# Fitting a minibinder to a MoaD/ThiS family protein

The surface covered by the binder lay across several strands of a bacterial MoaD/ThiS family protein, the neighbouring loops and the C-terminal tail. It presented aromatic and aliphatic side chains, exposed backbone groups and some positive charge. The binder was a helical protein of 87 residues.

Target sequence: MAKEVLVKYFNIIRGITSKSEERIRLNDEAVLSDLLFHLIDIYGQSFEKYIFNDKRELNSYIHLARKGQLNTVSLKQKINNDDEYYLFVAISGG

Starting binder: LNKYVTSKESKESAERIKNYISKKVKDYEENGEESGMSDDEAQLAKELVIELNKEKKSARIITKLMKLYSKYDPEAEKYLKDFLKSQ

Computed backbone of the complex, before any changes:
């Protein structure tokens, strides 16, 4: 069963996507990294360059958070239907 | 200013900040604009919670973010002052 999540974009990420938020459909076995790869497919290399470093790890100045989750997300964690994610560049600089 | 939160007193102050800010984040997540928090305020609060959940917490980053956050929520000033005293 497919899952649908909401992604909210802030600061420069909003400029890259030209959207403040977006609903993304993923298959029911998707993990959080699958969400990011889906966004890279949509927005291309300019998005990928901000999100991932050369080792395919999140750049240290990128924050990805899930609504209701206080601890740091894992890119291997499972996506749940109706999840909401926040994607932004750190105001503190890292 | 110490670079990291290391003393018992500073850890306790950081925990009080975390508890306060986490409640604000939860309110924003549940109520959106009805919480009275702007997206800018919420982003600051979310970034604070991220730093406060790290094993190695930067006192500099916490102070910077609390100063910015206090512009939106004056009640946060007492938590900031308490934290600065603990350093």
């Amino acid at each position: 069963m497919a899952k649908e999540v909401l992604v909210k974009y802030f600061n420069i990420i909003r400029g890259i996507t030209s959207k403040s938020e977006e609903r993304i459909r993923l298959n029911d076995e998707a993990v959080l990294s699958d969400l990011l790869f889906h966004l890279i497919d949509i927005y291309g290399q300019s998005f990928e360059k901000y999100i991932f470093n050369d080792k395919r790890e999140l750049n240290s100045y990128i924050h990805l958070a899930r609504k209701g989750q206080l601890n740091t997300v894992s890119l291997k964690q499972k996506i749940n239907n109706d999840d909401e994610y926040y994607l932004f560049v750190a105001i503190s600089g890292g | 200013l110490n670079k990291y939160v290391t003393s018992k007193e500073s850890k306790e102050s950081a925990e009080r900040i975390k508890n306060y800010i986490s409640k604000k984040v939860k309110d924003y997540e549940e109520n959106g604009e009805e919480s009275g928090m702007s997206d800018d305020e919420a982003q600051l609060a979310k970034e604070l919670v991220i730093e406060l959940n790290k094993e190695k917490k930067s006192a500099r980053i916490i102070t910077k973010l609390m100063k910015l956050y206090s512009k939106y929520d004056p009640e946060a000033e007492k938590y900031l002052k308490d934290f600065l005293k603990s350093q």

All structures and binding effects here came from computation, not experiment. Each step introduced a set of mutations into the best design so far, called the incumbent, and was compared with it.

## Step 1

For the binder mutations Glu47→Leu, Ile50→Val and Lys64→Arg, the takeaway was that predicted binding deteriorated. Glu47 had hydrogen-bonded to the target's Ile91 backbone and to Ser92, while Ile50 lay against target His63; Lys64 only grazed the tail. The variant could not be placed reliably, perhaps because a leucine side chain cannot form hydrogen bonds. The starting design stayed.

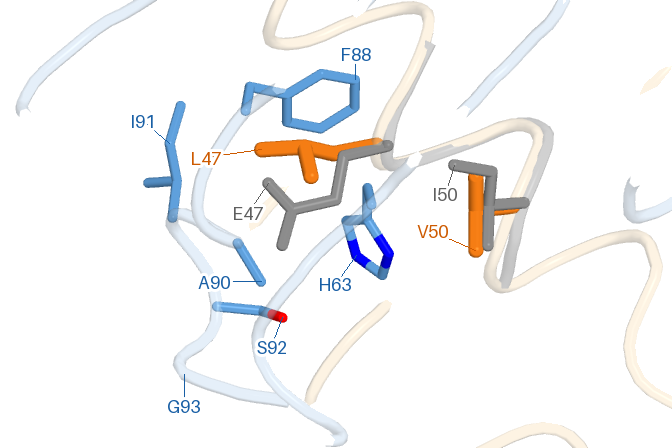
Glu47→Leu and Ile50→Val, overlaid on the earlier pose near target His63, Ile91 and Ser92, with old side chains gray, new ones orange and target residues blue. Throughout, dashed lines are the polar contacts of just the one model drawn; a bond that most other predictions lack is treated as absent in the text.

## Step 2

With Glu29→Leu, Asp39→Leu and Val49→Ser on the binder, predicted binding fell below the incumbent's. Glu29 had contacted the target's Lys67, Gly68 and Tyr86, and Asp39 had formed a salt bridge with its Arg14. Val49 was peripheral. No dependable pose emerged, and the loss of acidic groups beside positive target residues was a plausible cause.

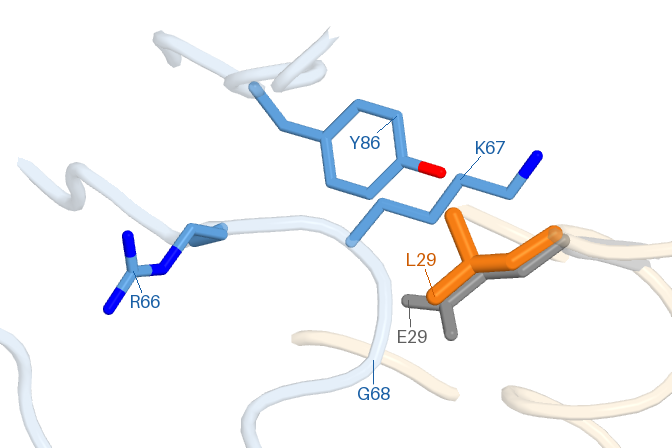
Glu29→Leu, overlaid on the earlier pose beside target Lys67, Gly68 and Tyr86.

## Step 3

Within the binder, Glu47→Ile and Asn53→Lys decreased the expected affinity. Both original residues had hydrogen-bonded to target backbone, Glu47 at the tail and Asn53 at Leu70. Backbone groups covered by a binder generally need polar partners, and the replacements may have served them poorly, although the new pose was too uncertain to tell.

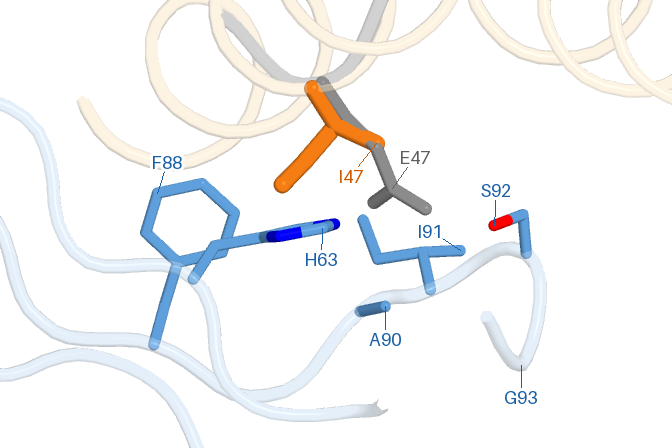
Glu47→Ile, superimposed on the earlier pose near target His63, Ile91 and Ser92.

## Step 4

When Tyr28→Trp and Lys46→Leu were introduced, the incumbent remained the better predicted binder. In the binder's first helix, Tyr28 had only brushed target Lys8 and Tyr86; in its second, Lys46 had rested on that same tyrosine. With no trustworthy pose for the variant, the contacts did not explain the decline.

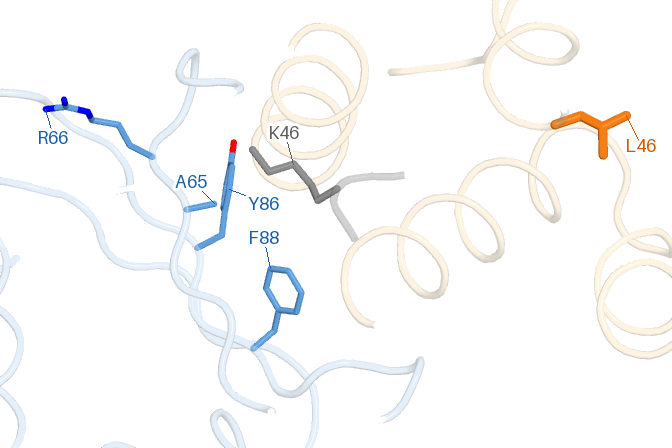
Lys46→Leu, overlaid on the earlier pose near target Ala65, Tyr86 and Phe88.

## Step 5

Relative to the incumbent, Glu29→Met and Ile50→Leu weakened the modelled association. Methionine could not reproduce the hydrogen bond from Glu29's side chain to the target's Gly68 backbone, and leucine changed the shape presented to target His63. Either might have mattered, but the binder's position was left unresolved.

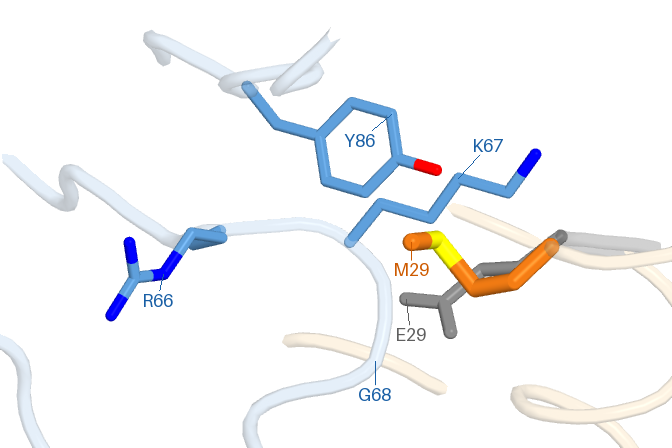
Glu29→Met, superimposed on the earlier pose beside target Lys67, Gly68 and Tyr86.

## Step 6

The verdict on Leu1→Met, Gln43→Glu and Asp82→Glu was poorer predicted binding. Of these binder positions, only Gln43 had engaged the target steadily, lying among Phe10, Phe88 and Ile91 and hydrogen-bonding to the Val89 backbone. Burying a charge in such nonpolar surroundings was probably costly, though no reliable pose was available to support that reading.

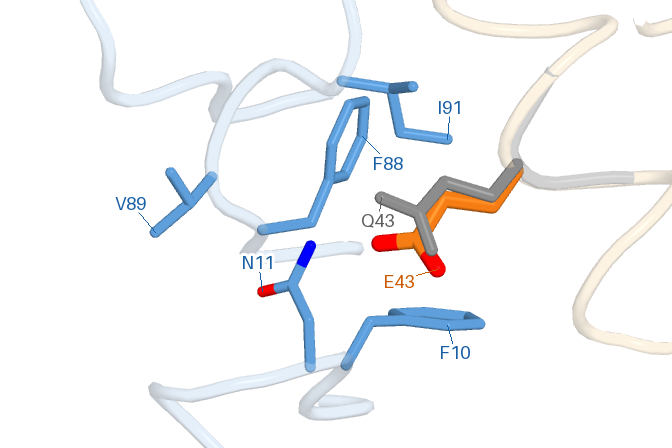
Gln43→Glu, overlaid on the earlier pose among target Phe10, Phe88, Val89 and Ile91.

## Step 7

Asp39→Ser and Ile61→Tyr on the binder brought predicted binding down. Serine gave up the charge that had paired with target Arg14, while tyrosine added bulk where the third helix met target Ser92. The variant found no convincing placement, possibly for want of the salt bridge, and the starting design was still the incumbent.

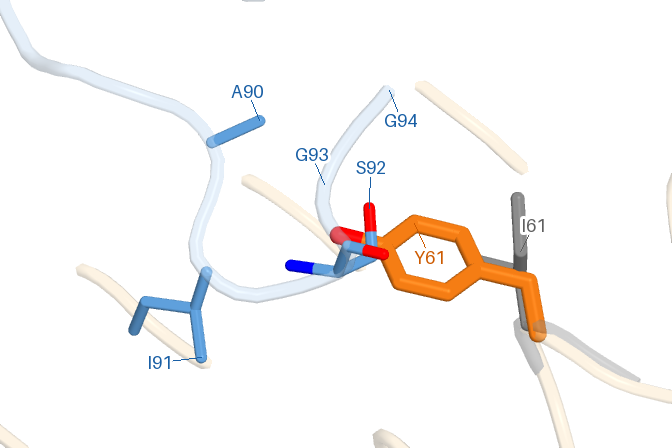
Ile61→Tyr, superimposed on the earlier pose beside the target's tail, from Ala90 to Gly94.

## Step 8

In the binder's second helix, Gln43→Leu and Leu44→Ser greatly increased the predicted affinity. Leu43 kept the packing against target Phe10, Phe88 and Ile91 but lacked glutamine's hydrogen bond to Val89, and Ser44 scarcely reached Ile91. Binder Lys46 shifted from target Tyr86 to Ala65 and the Gln69 backbone, and binder Ile61 lost its packing on target Ser92.

A compact hydrocarbon side chain probably suited the nonpolar cluster better than an amide, although the mutations were not tested separately. Both were carried forward.

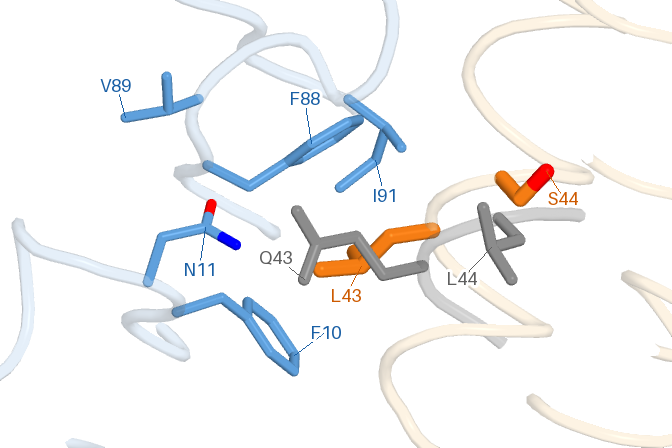
Gln43→Leu and Leu44→Ser beside target Phe10, Phe88 and Ile91.

## Step 9

Once Asp39→Glu and Lys46→Met were added, the incumbent was outperformed in predicted binding. Glu39 preserved the salt bridge to target Arg14 and the contact with Phe10. Met46 exchanged lysine's contacts at target Ala65 and Gln69 for packing on Tyr86 and Phe88, rings that a long, flexible, uncharged side chain could plausibly fit well. Binder Glu47 also gained a hydrogen bond to target His63, and binder Ile50 reached Phe88. This variant became the incumbent.

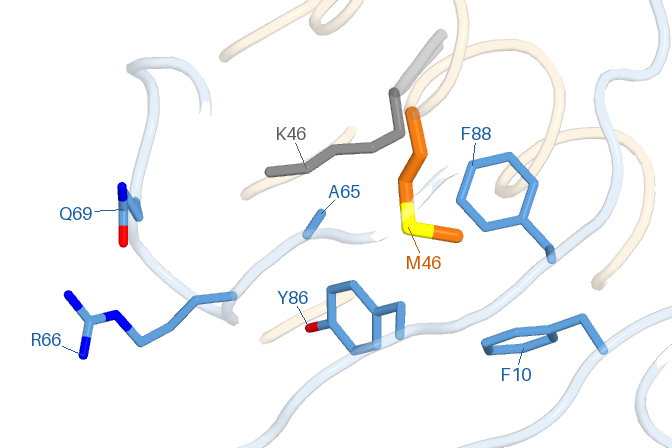
Lys46→Met near target Ala65, Gln69, Tyr86 and Phe88.

## Step 10

Compared with the incumbent, Glu29→Phe and Glu39→Thr sharply weakened the modelled association. Binder Glu29 had by now been hydrogen-bonding to target Tyr86 as well as Gly68, and Glu39 had paired with target Arg14. As in step 2, removing both carboxylates left no credible pose, and their separate contributions were unknown.

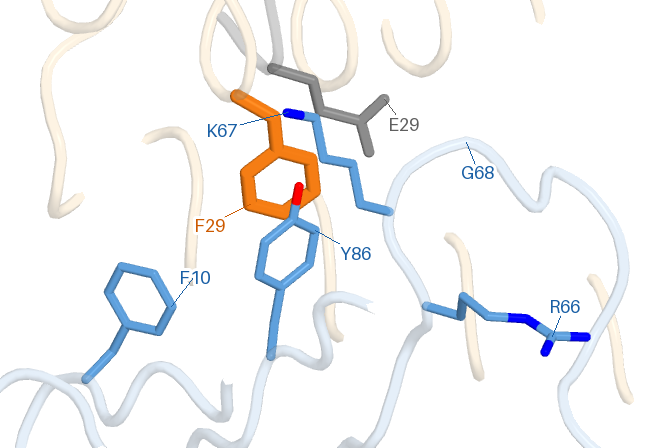
Glu29→Phe, overlaid on the earlier pose beside target Lys67, Gly68 and Tyr86.

## Step 11

For Glu47→Leu and Ile50→Tyr, the result was a large deterioration in predicted binding. Leu47 packed on target His63, Phe88 and Ala90 but made none of glutamate's hydrogen bonds. Tyr50 kept target His63 and traded Phe88 for Thr72. The binder's Lys64 and Leu65 also lost hold of target Ser92, suggesting that nonpolar packing could not replace the polar anchoring of the tail.

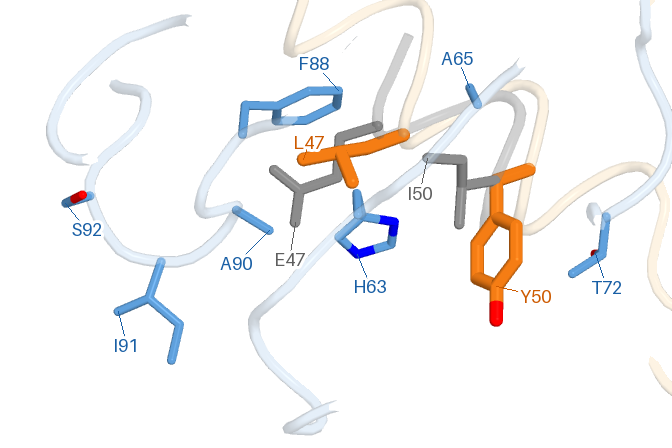
Glu47→Leu and Ile50→Tyr near target His63, Thr72, Phe88 and Ser92.

## Step 12

With Asp40→Glu and Ile61→Tyr on the binder, predicted binding was roughly flat. Glu40 only skimmed target Ile91. Tyr61 hydrogen-bonded to target Ser92 and packed on Gly94, which isoleucine had hardly reached. However, binder Met46 and Ile50 lost target Phe88, and Glu47 lost its hydrogen bond to His63. Gains at the edge apparently offset losses at the centre, and the incumbent was retained.

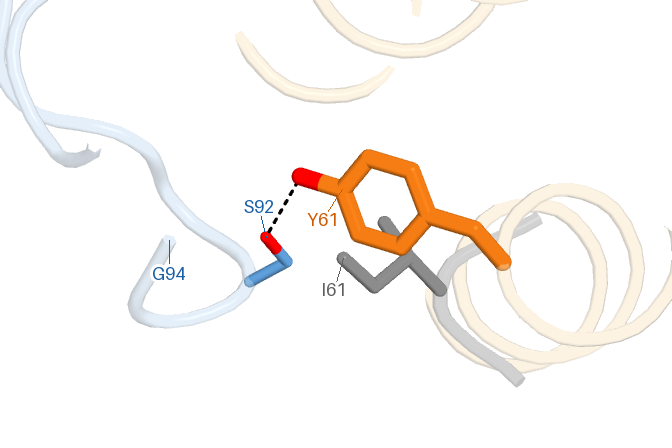
Ile61→Tyr beside target Ser92 and Gly94.

## Step 13

Within the binder, Glu29→Pro, Leu43→Trp and Leu68→Val greatly decreased the expected affinity, and no firm pose was found. Proline removed the carboxylate facing the target's Lys67 loop and could have distorted the first helix. Tryptophan may have crowded target Phe10 and Phe88, where leucine had fitted. Leu68 had made only a glancing contact with target Ile91.

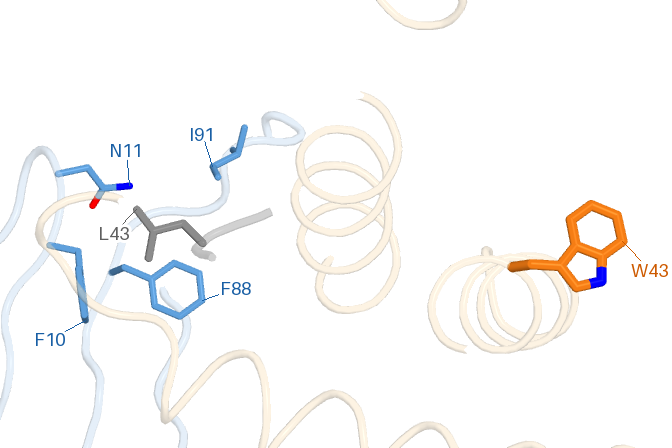
Leu43→Trp, superimposed on the earlier pose among target Phe10, Asn11, Phe88 and Ile91.

## Step 14

After Glu47→Arg and Lys64→Glu, the incumbent was by far the better predicted binder. Arg47 touched target His63, Ala90 and Ser92 without hydrogen-bonding to them. Glu64 made no steady contact, whereas lysine had bonded to the target's Ser92 backbone, and binder Met46 and Ile50 slipped off target Phe88. The charge reversals presumably mismatched the tail's hydrogen-bond donors and acceptors.

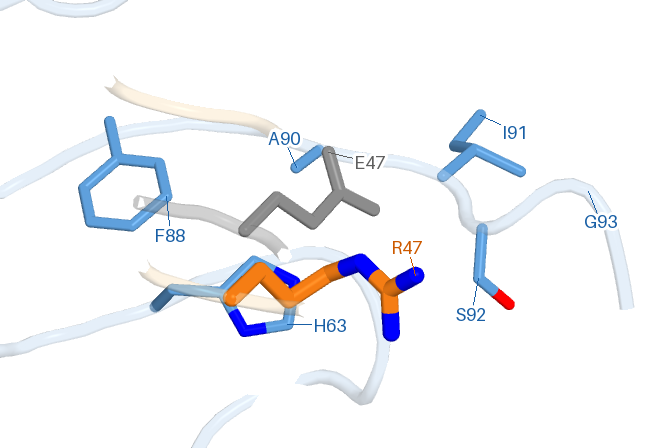
Glu47→Arg near target His63, Ala90, Ile91 and Ser92.

## Step 15

Relative to the incumbent, Tyr28→Trp, Ser44→Ile and Ser70→Lys strengthened the modelled association. Trp28 packed on target Phe10 and Tyr86, where tyrosine had made no steady contact, and Ile44 restored packing on target Ile91. Binder position 70 stayed out of contact, while Val25 and Asn53 gained packing on target Leu70 and Asn71, respectively.

Wider nonpolar coverage was the likely benefit. Trp28 had also appeared in the weaker variant of step 4, so its value may have depended on its neighbours. All three mutations were carried forward.

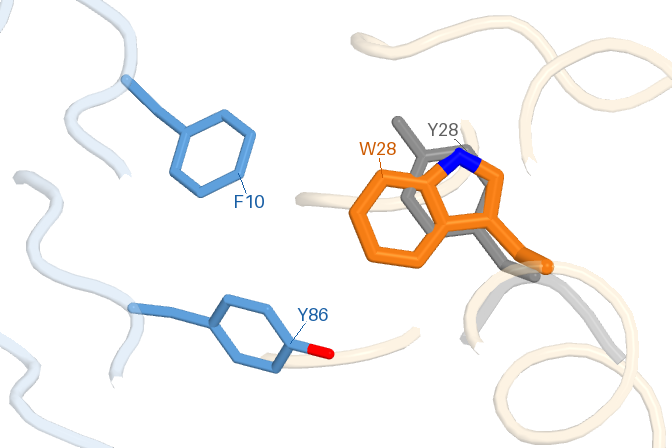
Tyr28→Trp beside target Phe10 and Tyr86.

## Step 16

The takeaway for Trp28→Phe, Glu29→Leu and Glu47→Asp was that predicted binding deteriorated severely. The binder now had a smaller ring facing target Phe10 and Tyr86, no carboxylate at Gly68, and a shorter acid facing the tail. Aspartate may have fallen short of glutamate's partners, but without a well-defined pose the causes could not be separated.

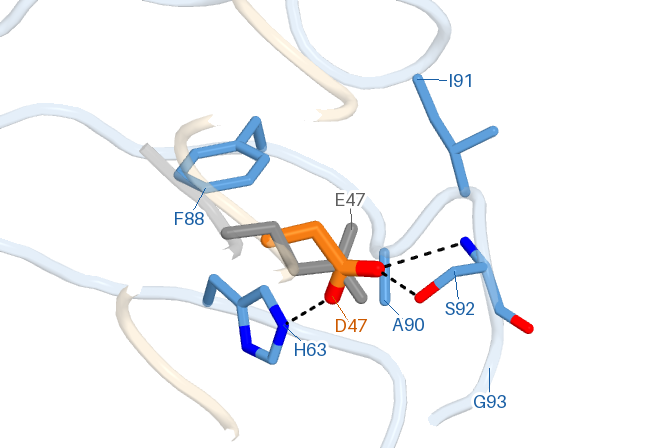
Glu47→Asp, overlaid on the earlier pose near target His63, Ile91 and Ser92.

## Step 17

Glu39→Asp and Glu47→Tyr on the binder sent predicted binding far below the incumbent's. Asp39 kept the salt bridge to target Arg14 and added another to Lys8. Tyr47 hydrogen-bonded to target Asn11 and the Val89 backbone instead of His63, Ile91 and Ser92, while binder Leu43 lost contact with Asn11 and Ile91. The new polar contacts seemingly could not compensate for those lost at the tail.

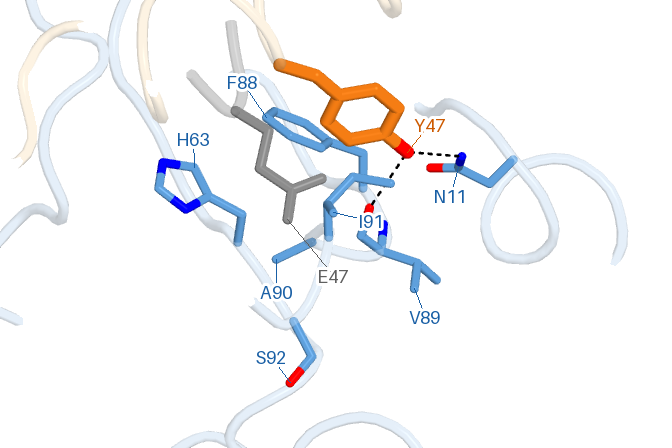
Glu47→Tyr near target Asn11, His63, Val89, Ile91 and Ser92.

## Step 18

In the binder's second helix, Leu43→Met and Ile50→Phe lowered the expected affinity. Met43 retained target Phe10, Asn11 and Ile91 but lost Phe88. Phe50 stayed on target His63 but left Leu70 and Phe88 for Asn71 and Thr72. Both had withdrawn from Phe88, suggesting that shape mattered as well as hydrophobicity.

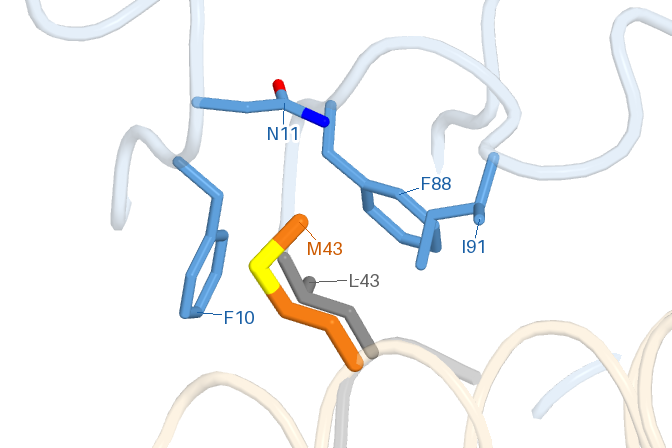
Leu43→Met among target Phe10, Asn11, Phe88 and Ile91.

## What the target wanted from a binder

The best design was that of step 15, with a confidently modelled interface and far stronger predicted binding than the start. Its net mutations were Tyr28→Trp, Asp39→Glu, Gln43→Leu, Leu44→Ile, Lys46→Met and Ser70→Lys.

Final binder: LNKYVTSKESKESAERIKNYISKKVKDWEENGEESGMSEDEALIAMELVIELNKEKKSARIITKLMKLYKKYDPEAEKYLKDFLKSQ

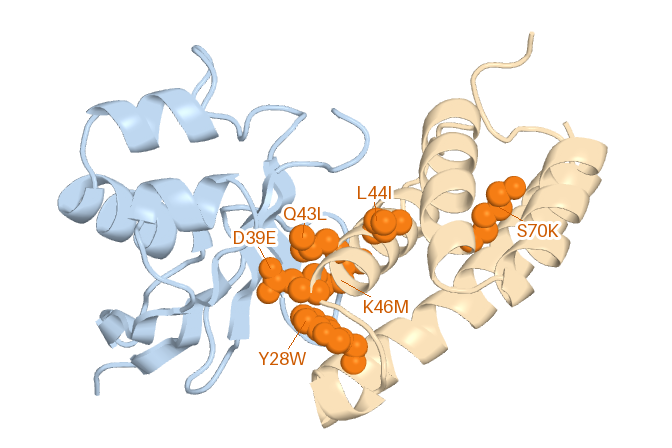
The final complex, with the target pale blue, the binder pale orange and side chains that differ from the start as orange spheres.

The predictions favored a nonpolar centre, with the binder's Trp28, Leu43, Ile44, Met46 and Ile50 covering the target's Phe10, Leu70, Tyr86, Phe88 and Ile91. That meant a large ring at position 28, branched aliphatic side chains at 43, 44 and 50, and a flexible, uncharged one at 46.

They also favored polar anchors around that centre: binder Glu47 for target His63, Ile91 and Ser92; Glu29 for the Lys67 loop and Tyr86; and an acid at 39 for Arg14. Binder Asn53 and Lys64 added hydrogen bonds to the target's backbone.

The changes to avoid, on these predictions, were replacing Glu29 or Glu47, removing the charge at 39, putting a charge or a large ring at 43, and reshaping Ile50. Since mutations were always made in groups, each preference remained an inference, best supported where it recurred across several steps.